# Side-chain chemistry at a nanobody interface with a talin-like rod segment

A helical surface that mixes hydrophobic side chains with charges of both signs poses a chemical problem: a binder must cover the nonpolar groups without depriving their charged neighbours of water or a polar partner. The site considered here, on a talin 1-like rod-segment domain-containing protein from Gnathostomata, is such a surface. All structures and binding effects described are computed, and confirming them would take experiments.

Target sequence: MLFLFISSSFPLSLSPPLRDKAPGQRECDCSIDNINRCIRNIEQASLAAVSQNLASRDDISLEALQEQLTSTVQEIGYLIDPISTAARGEAAQLGHKVTQLAGYYEPLIRASVGVASKLQVHQQQMAFLDQTKTLAESALQMIYAAKEGGGNPKVWKNMGDRAKISCH

Starting nanobody: QVQLQESGGGLVQAGGSLRLSCAASGTNFSTLVMGWYRQAPGKQREWVAGIGSEGDTAYADFVKGRFTISRDNAKNTVFLQMNSLKPEDTAVYYCNRLADVFGTGKTPWGKGTQVTVSS

Predicted complex (target, then binder):
Amino acid sequence: MLFLFISSSFPLSLSPPLRDKAPGQRECDCSIDNINRCIRNIEQASLAAVSQNLASRDDISLEALQEQLTSTVQEIGYLIDPISTAARGEAAQLGHKVTQLAGYYEPLIRASVGVASKLQVHQQQMAFLDQTKTLAESALQMIYAAKEGGGNPKVWKNMGDRAKISCH
Amino acid sequence: QVQLQESGGGLVQAGGSLRLSCAASGTNFSTLVMGWYRQAPGKQREWVAGIGSEGDTAYADFVKGRFTISRDNAKNTVFLQMNSLKPEDTAVYYCNRLADVFGTGKTPWGKGTQVTVSS
Repeated sequence: MLFLFISSSFPLSLSPPLRDKAPGQRECDCSIDNINRCIRNIEQASLAAVSQNLASRDDISLEALQEQLTSTVQEIGYLIDPISTAARGEAAQLGHKVTQLAGYYEPLIRASVGVASKLQVHQQQMAFLDQTKTLAESALQMIYAAKEGGGNPKVWKNMGDRAKISCH
Repeated sequence: QVQLQESGGGLVQAGGSLRLSCAASGTNFSTLVMGWYRQAPGKQREWVAGIGSEGDTAYADFVKGRFTISRDNAKNTVFLQMNSLKPEDTAVYYCNRLADVFGTGKTPWGKGTQVTVSS
């Protein structure tokens, strides 16, 4: 973040403050907010689970929730390489791809909390929710890295590779 | 690796109060969901209270509004304010990540802090 604040305002190489609000940057900021909201929801579910207040999802089967979860994780996985590529030079494309990625996190969390609600052992509930939080935190780190990496191909490549590993 | 040090325990009369502290060293304390636990002699360690990264809290039923968990992320510290103490609150008190208590993480337990409530 500090490096982004130091950016020059010269029109030929870097836009003045309006460039900080370029379409790709705004979408990344909105996506970060959404994922942080999802992380807070996971934490609330964890606290509910440990206090034995996590309501079970009686409206849907465990198998259906697991299918929703698997499908959602797969779609997130498909976006990792496109985001890495867009981060290296396609600011508008980056914003669109990150927005798609973030859009999967609300259904991911909903499916994950639903699965946890059907587990009988508090330890299993807590472990599952912690794994879900780790996945969300990995996506958050990838988006921050994509915003910060401008102009350094090694930084973008390394960030994309780290995010790939986190999103199995 | 996060390392944990509990303090603030002691001997107190029934009805008294104590404030426990848990100092954490290591990275990313501000992102962790933290908990307080206690273990009486011959019993299993049990969860007492938990706190999310942004201050959401939860408490075991036996607390009944007597204990308050809080955190100071600038100091990497979690607190447990214990009021209206009873002899059955006598135990060694520990802090840890909420997830690690159930065997999912690797944060070692601290030594704990002894709380003794006399009648």

Numbering is sequential along each chain and follows no antibody scheme. In the starting model, the binder's CDR1 meets target Glu43 and Lys133, while CDR2 lies along Arg40, Glu43, Gln44 and Leu47. Framework Trp47 rests on target Val50 and Ser51, and CDR3 extends from this region to target Gln123, Met126 and Asp130. Each variant is built on the best design so far, called the working design, and compared with it.

## V101P

Val101, in the binder's CDR3, has no persistent contact with the target. Swapping it for proline is predicted to be neutral, and the working design is unchanged. Pro101 only grazes target Gln123, apparently adding too little surface to matter.

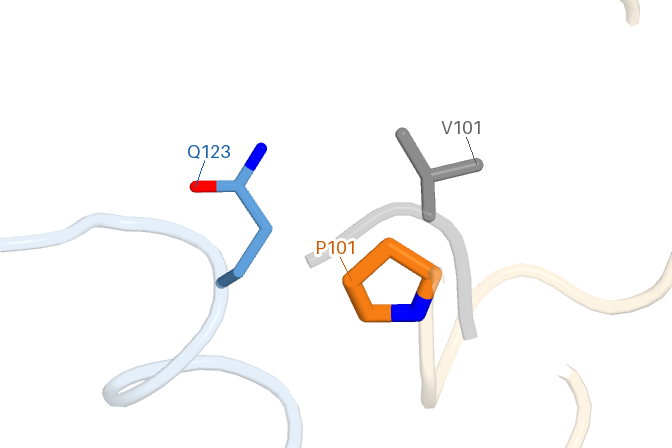
V101P beside target Gln123, with the old side chain in gray, the new one in orange and the target in blue. The close-ups each come from a single predicted structure, whose polar contacts are dashed; the text follows the consensus of the predictions, so the two can differ.

## E54A+R97K

These swaps replace two salt-bridging residues: CDR2 Glu54, which lies against target Arg40, and CDR3 Arg97, which pairs with target Asp130. Predicted affinity increases, and both swaps enter the working design.

Ala54 still rests on Arg40, whereas Lys97 has no lasting target contact. Exposed salt bridges often barely repay the cost of desolvating and ordering long side chains, which may explain why these two can be spared. The contacts do not explain the gain itself, and neither swap is tested alone.

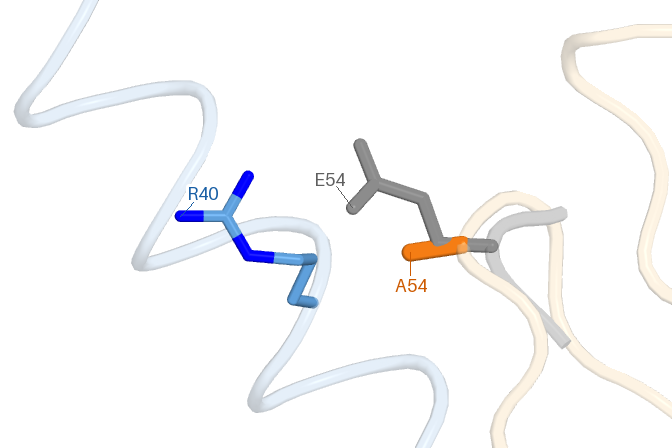
E54A beside target Arg40.

## A99T+V101P

In CDR3, Ala99 sits against target Asp130, while Val101 lacks a regular partner. Changing them to threonine and proline is predicted to strengthen binding, and the pair is carried forward.

Thr99 only brushes target Met126, but Pro101 now lies against target Val50 and His122. Binder Asp100 also replaces Phe102 in contacting target Gln123. Since proline alone is neutral in the starting design, the benefit may come from threonine or from a loop arrangement that depends on several swaps.

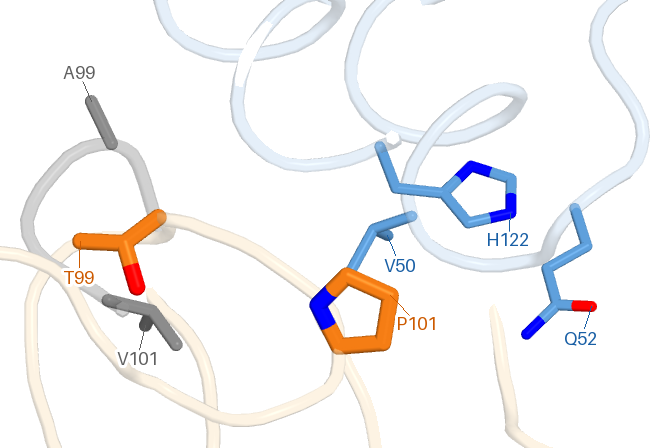
A99T+V101P with target Val50, Gln52 and His122, the previous binder overlaid on the variant's pose.

## V33E+D56M

CDR1 Val33, which contacts target Glu43, becomes glutamate, and CDR2 Asp56, which hydrogen-bonds to target Gln44, becomes methionine. The variant scores far below the working design and is set aside.

Glu33 forms a salt bridge with target Lys133 but also presses its negative charge against Glu43. Met56 lies across target Arg40, Glu43 and Gln44 without the hydrogen bond, and CDR3 returns to roughly its earlier contacts. Charge repulsion and the lost polar bond are both plausible causes.

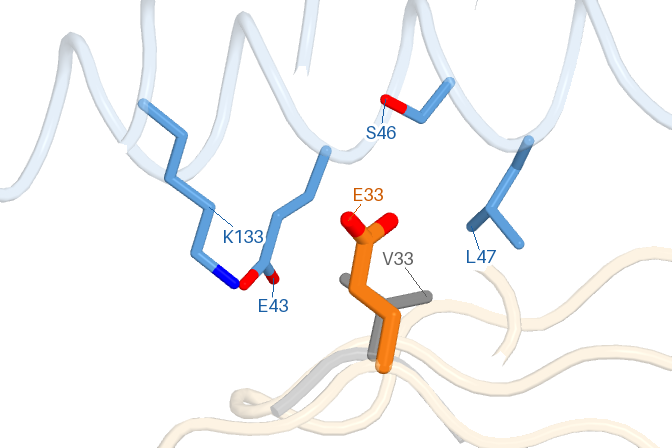
V33E among target Glu43, Ser46, Leu47 and Lys133.

## V33M

Binder Val33, whose only partner is target Glu43, here becomes methionine. The swap is predicted to be beneficial and joins the working design.

Met33 keeps the Glu43 contact and reaches target Ser46 and Leu47, suggesting that a longer, flexible, uncharged side chain covers this helix more fully. Elsewhere, binder Asp56 gains a salt bridge with target Arg40, and Thr99 settles against target Asp130 with a hydrogen bond, while binder Asp100 and Pro101 lose their contacts. Part of the benefit may therefore be indirect.

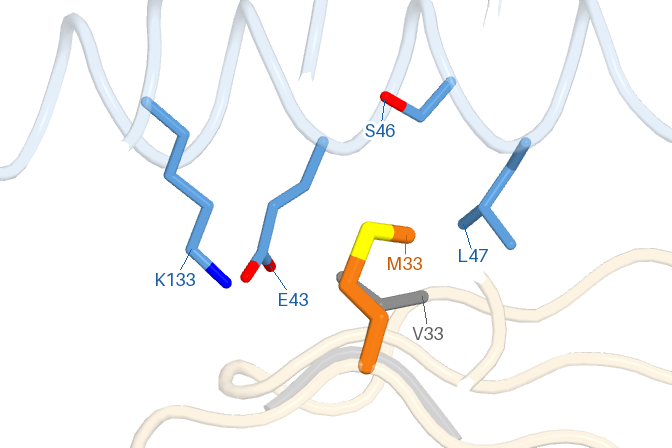
V33M among target Glu43, Ser46, Leu47 and Lys133.

## D56G

Binder Asp56 now pairs with target Arg40 and hydrogen-bonds to Gln44. When glycine replaces it, predicted affinity decreases, so aspartate stays. Gly56 makes only glancing contact with target Gln44 and Leu47. Losing both polar interactions is the likely cost, perhaps compounded by a more flexible loop.

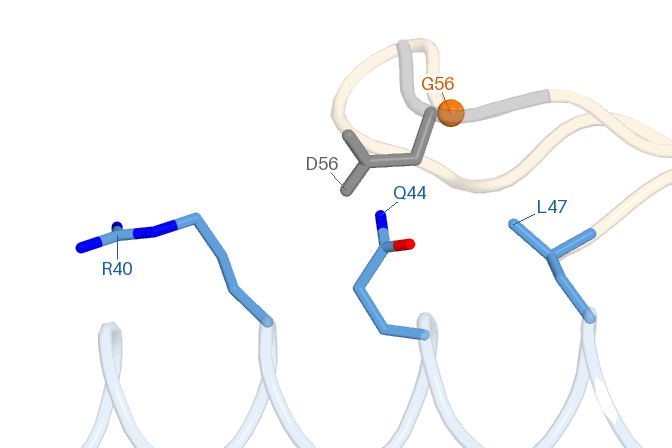
D56G near target Arg40, Gln44 and Leu47.

## A58G

This swap removes the methyl group of CDR2 Ala58, which rests on target Leu47. It is predicted to weaken binding greatly and is not kept.

Gly58 scarcely reaches Leu47, and the nanobody shifts, losing the contact of Ala54 with target Arg40 and the hydrogen bond from Thr99 to target Asp130. One small hydrophobic contact seems to help seat the whole binder, although glycine's backbone freedom may also contribute.

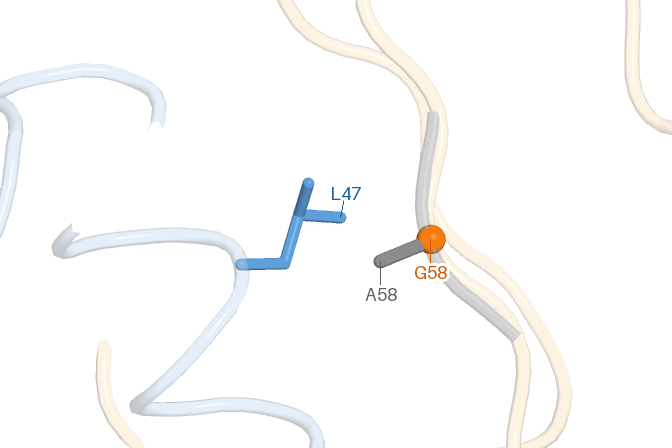
A58G beside target Leu47, the previous binder overlaid on the variant's pose.

## M33H+G50F

Binder Met33 spans target Glu43, Ser46 and Leu47, and CDR2 Gly50 lightly touches the same leucine. With histidine and phenylalanine in their places, the variant scores far below the working design and is discarded.

No reliable bound arrangement emerges, so new contacts cannot be assigned. Two rigid rings might crowd the space around Leu47, but their effects cannot be separated.

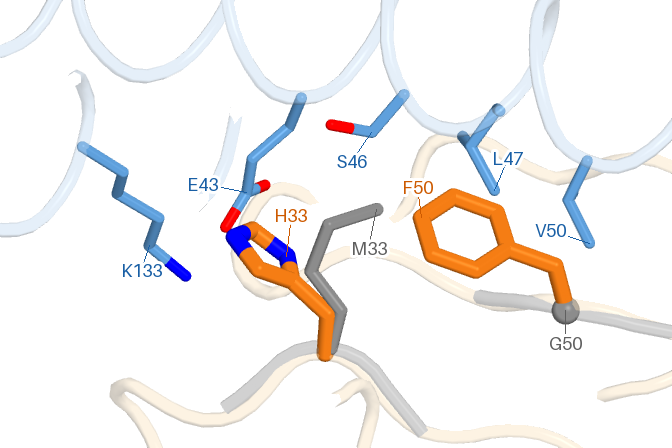
M33H+G50F superimposed on the working design's pose, with target Glu43, Ser46, Leu47, Val50 and Lys133.

## T31I+D56Y

CDR1 Thr31, which makes a backbone hydrogen bond to target Lys133, becomes isoleucine. Binder Asp56, the partner of target Arg40 and Gln44, becomes tyrosine. Together the swaps are predicted to be deleterious, and neither is retained.

Ile31 preserves the backbone bond, while Tyr56 lies against Arg40 and Gln44 with neither polar interaction. Position 56 is thus the likelier source of the loss, though a cost from isoleucine cannot be excluded.

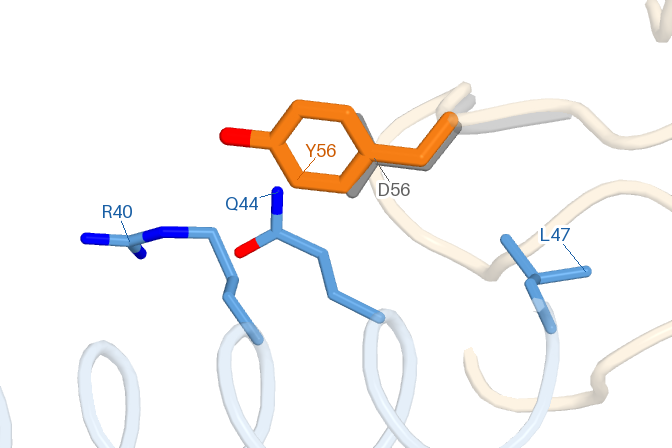
D56Y near target Arg40, Gln44 and Leu47.

## S53T

CDR2 Ser53 holds target Glu43 through both backbone and side-chain hydrogen bonds. Threonine keeps the hydroxyl and adds a methyl group. Predicted affinity decreases sharply, and serine remains.

The binder moves, leaving Thr53 with a backbone hydrogen bond to target Ser51 and breaking the salt bridge between binder Asp56 and target Arg40. The close geometry around Glu43 probably cannot accommodate a branched side chain.

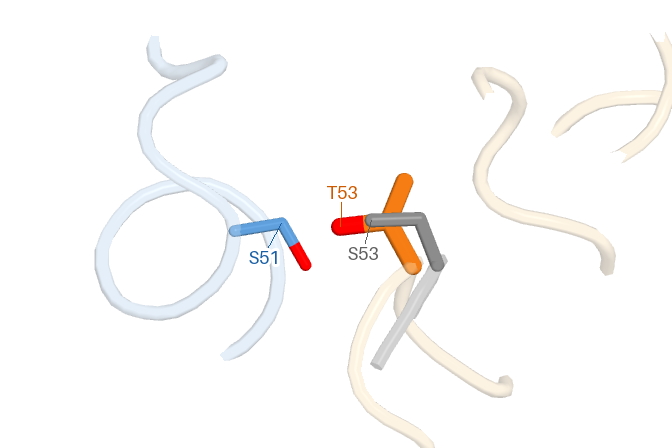
S53T with target Ser51, the previous binder overlaid on the variant's pose.

## G50L

Binder Gly50, in marginal contact with target Leu47, is swapped for leucine. The change is predicted to be strongly deleterious and is dropped.

The model cannot place this variant on the target with confidence. Taken with the earlier phenylalanine variant, this suggests that binder position 50 has no room for bulk, even with a hydrophobic partner nearby.

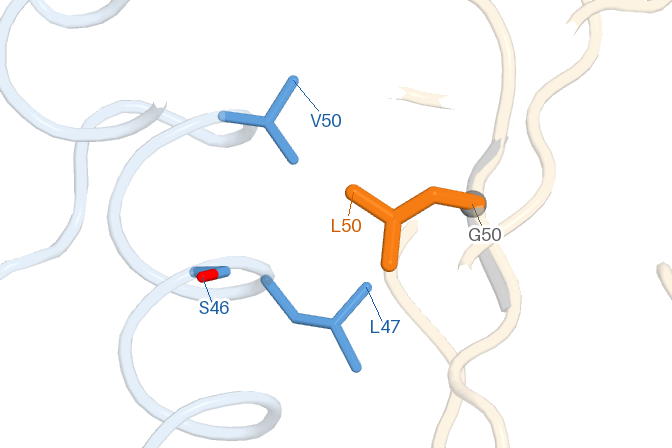
G50L superimposed on the working design's pose, with target Ser46, Leu47 and Val50.

## D56Q+A58Q

Glutamine replaces both binder Asp56, bonded to target Arg40 and Gln44, and binder Ala58, seated on target Leu47. The pair is predicted to weaken binding severely, so the working design stands.

The nanobody repositions: Gln56 meets target Gly103 and Tyr104, Gln58 hydrogen-bonds to target Thr72, and Thr99 loses its bond to target Asp130. Removing a charge while placing a larger polar group against leucine plausibly undermines the original fit, and the new contacts do not appear to compensate.

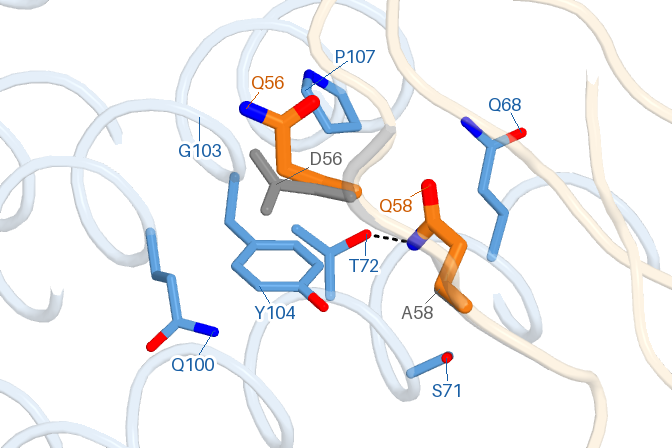
D56Q+A58Q with target residues including Thr72, Gly103 and Tyr104, the previous binder overlaid on the variant's pose.

## D56N

Binder Asp56, with its bonds to target Arg40 and Gln44, becomes asparagine, which is similar in shape but uncharged. This variant scores below the working design and is not adopted.

Asn56 retains the hydrogen bond to Gln44 but loses the salt bridge. This is the clearest indication that the negative charge itself matters here.

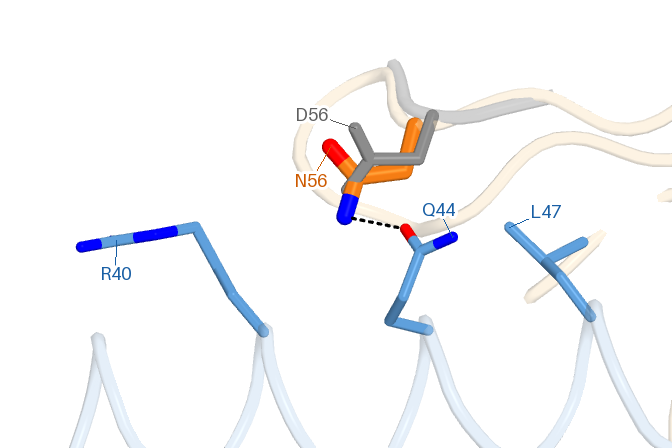
D56N near target Arg40, Gln44 and Leu47.

## S53E

Glutamate takes the place of binder Ser53, the hydrogen-bond partner of target Glu43. Predicted affinity falls steeply, and the swap is rejected.

The modelled complex is too uncertain to show contacts. A reasonable inference is that glutamate removes a hydrogen-bond donor and brings two negative charges together, while also, like threonine, demanding more space than serine.

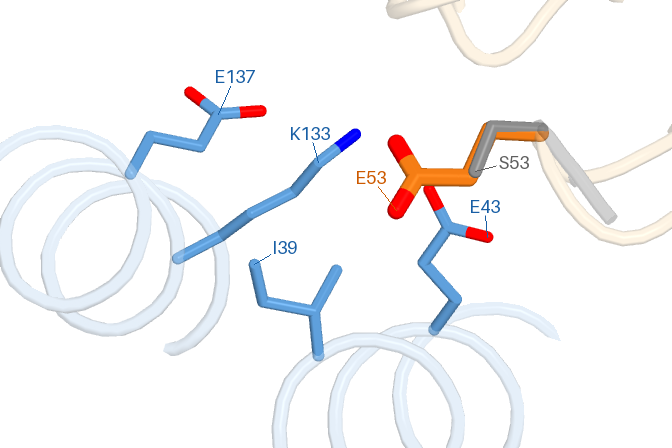
S53E superimposed on the working design's pose, with target Ile39, Glu43, Lys133 and Glu137.

## D56L+L98F

Binder Asp56, paired with target Arg40 and Gln44, becomes leucine, and CDR3 Leu98, now resting on target Val50, becomes phenylalanine. The variant scores far below the working design and is not carried forward.

Leu56 lies against target Gln44 and Leu47, and Phe98 covers target Ser46, Leu47, Val50 and Met126. However, the polar bonds at position 56 disappear, binder Trp47 leaves target Ser51, and binder Ala54 leaves Arg40. Broader hydrophobic contact apparently does not offset these losses, though the effect of phenylalanine alone is unknown.

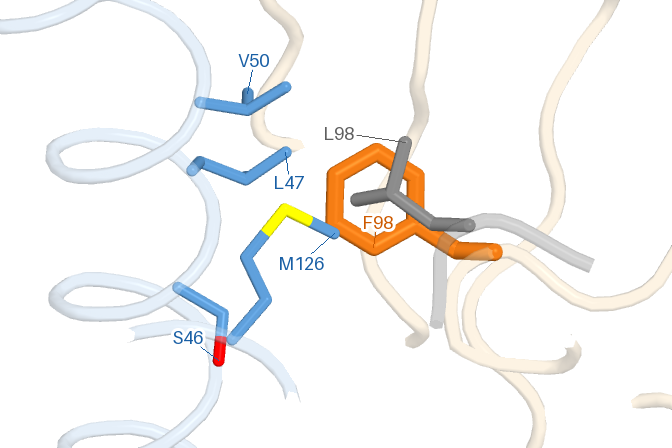
L98F among target Ser46, Leu47, Val50 and Met126.

## The final design and the preferences of the site

The best design combines V33M+E54A+R97K+A99T+V101P. Its interface is confidently modelled, and its predicted binding is far stronger than that of the starting nanobody.

Final sequence: QVQLQESGGGLVQAGGSLRLSCAASGTNFSTLMMGWYRQAPGKQREWVAGIGSAGDTAYADFVKGRFTISRDNAKNTVFLQMNSLKPEDTAVYYCNKLTDPFGTGKTPWGKGTQVTVSS

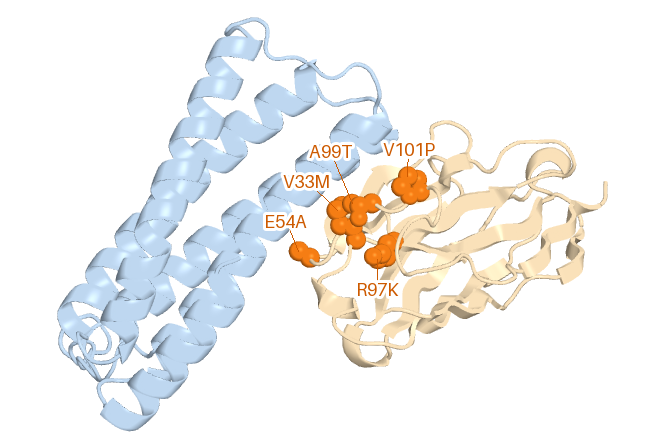
The whole final complex, with the target in pale blue, the binder in pale orange and side chains that differ from the start as orange spheres.

The predictions favor closely fitted nonpolar contact around target Leu47 and Val50. The binder supplies it through a flexible methionine at 33 and a small alanine at 58, supported by Trp47 and Leu98, neither of which is varied alone. Beside this patch, the favored polar groups are an unbranched serine at 53 for target Glu43 and a negatively charged aspartate at 56 for target Arg40 and Gln44.

At the edges, binder position 31 makes a backbone bond to target Lys133, Ala54 rests on Arg40, and Thr99 meets Met126 and hydrogen-bonds to Asp130. The evidence for binder Ala54, Lys97, Thr99 and Pro101 comes from paired swaps, so their individual value is uncertain.

The predictions disfavor bulk at binder position 50, larger side chains at 53, loss of the charge at 56 and glycine at 58. More tentatively, they also argue against glutamate or histidine at 33 and glutamine at 58.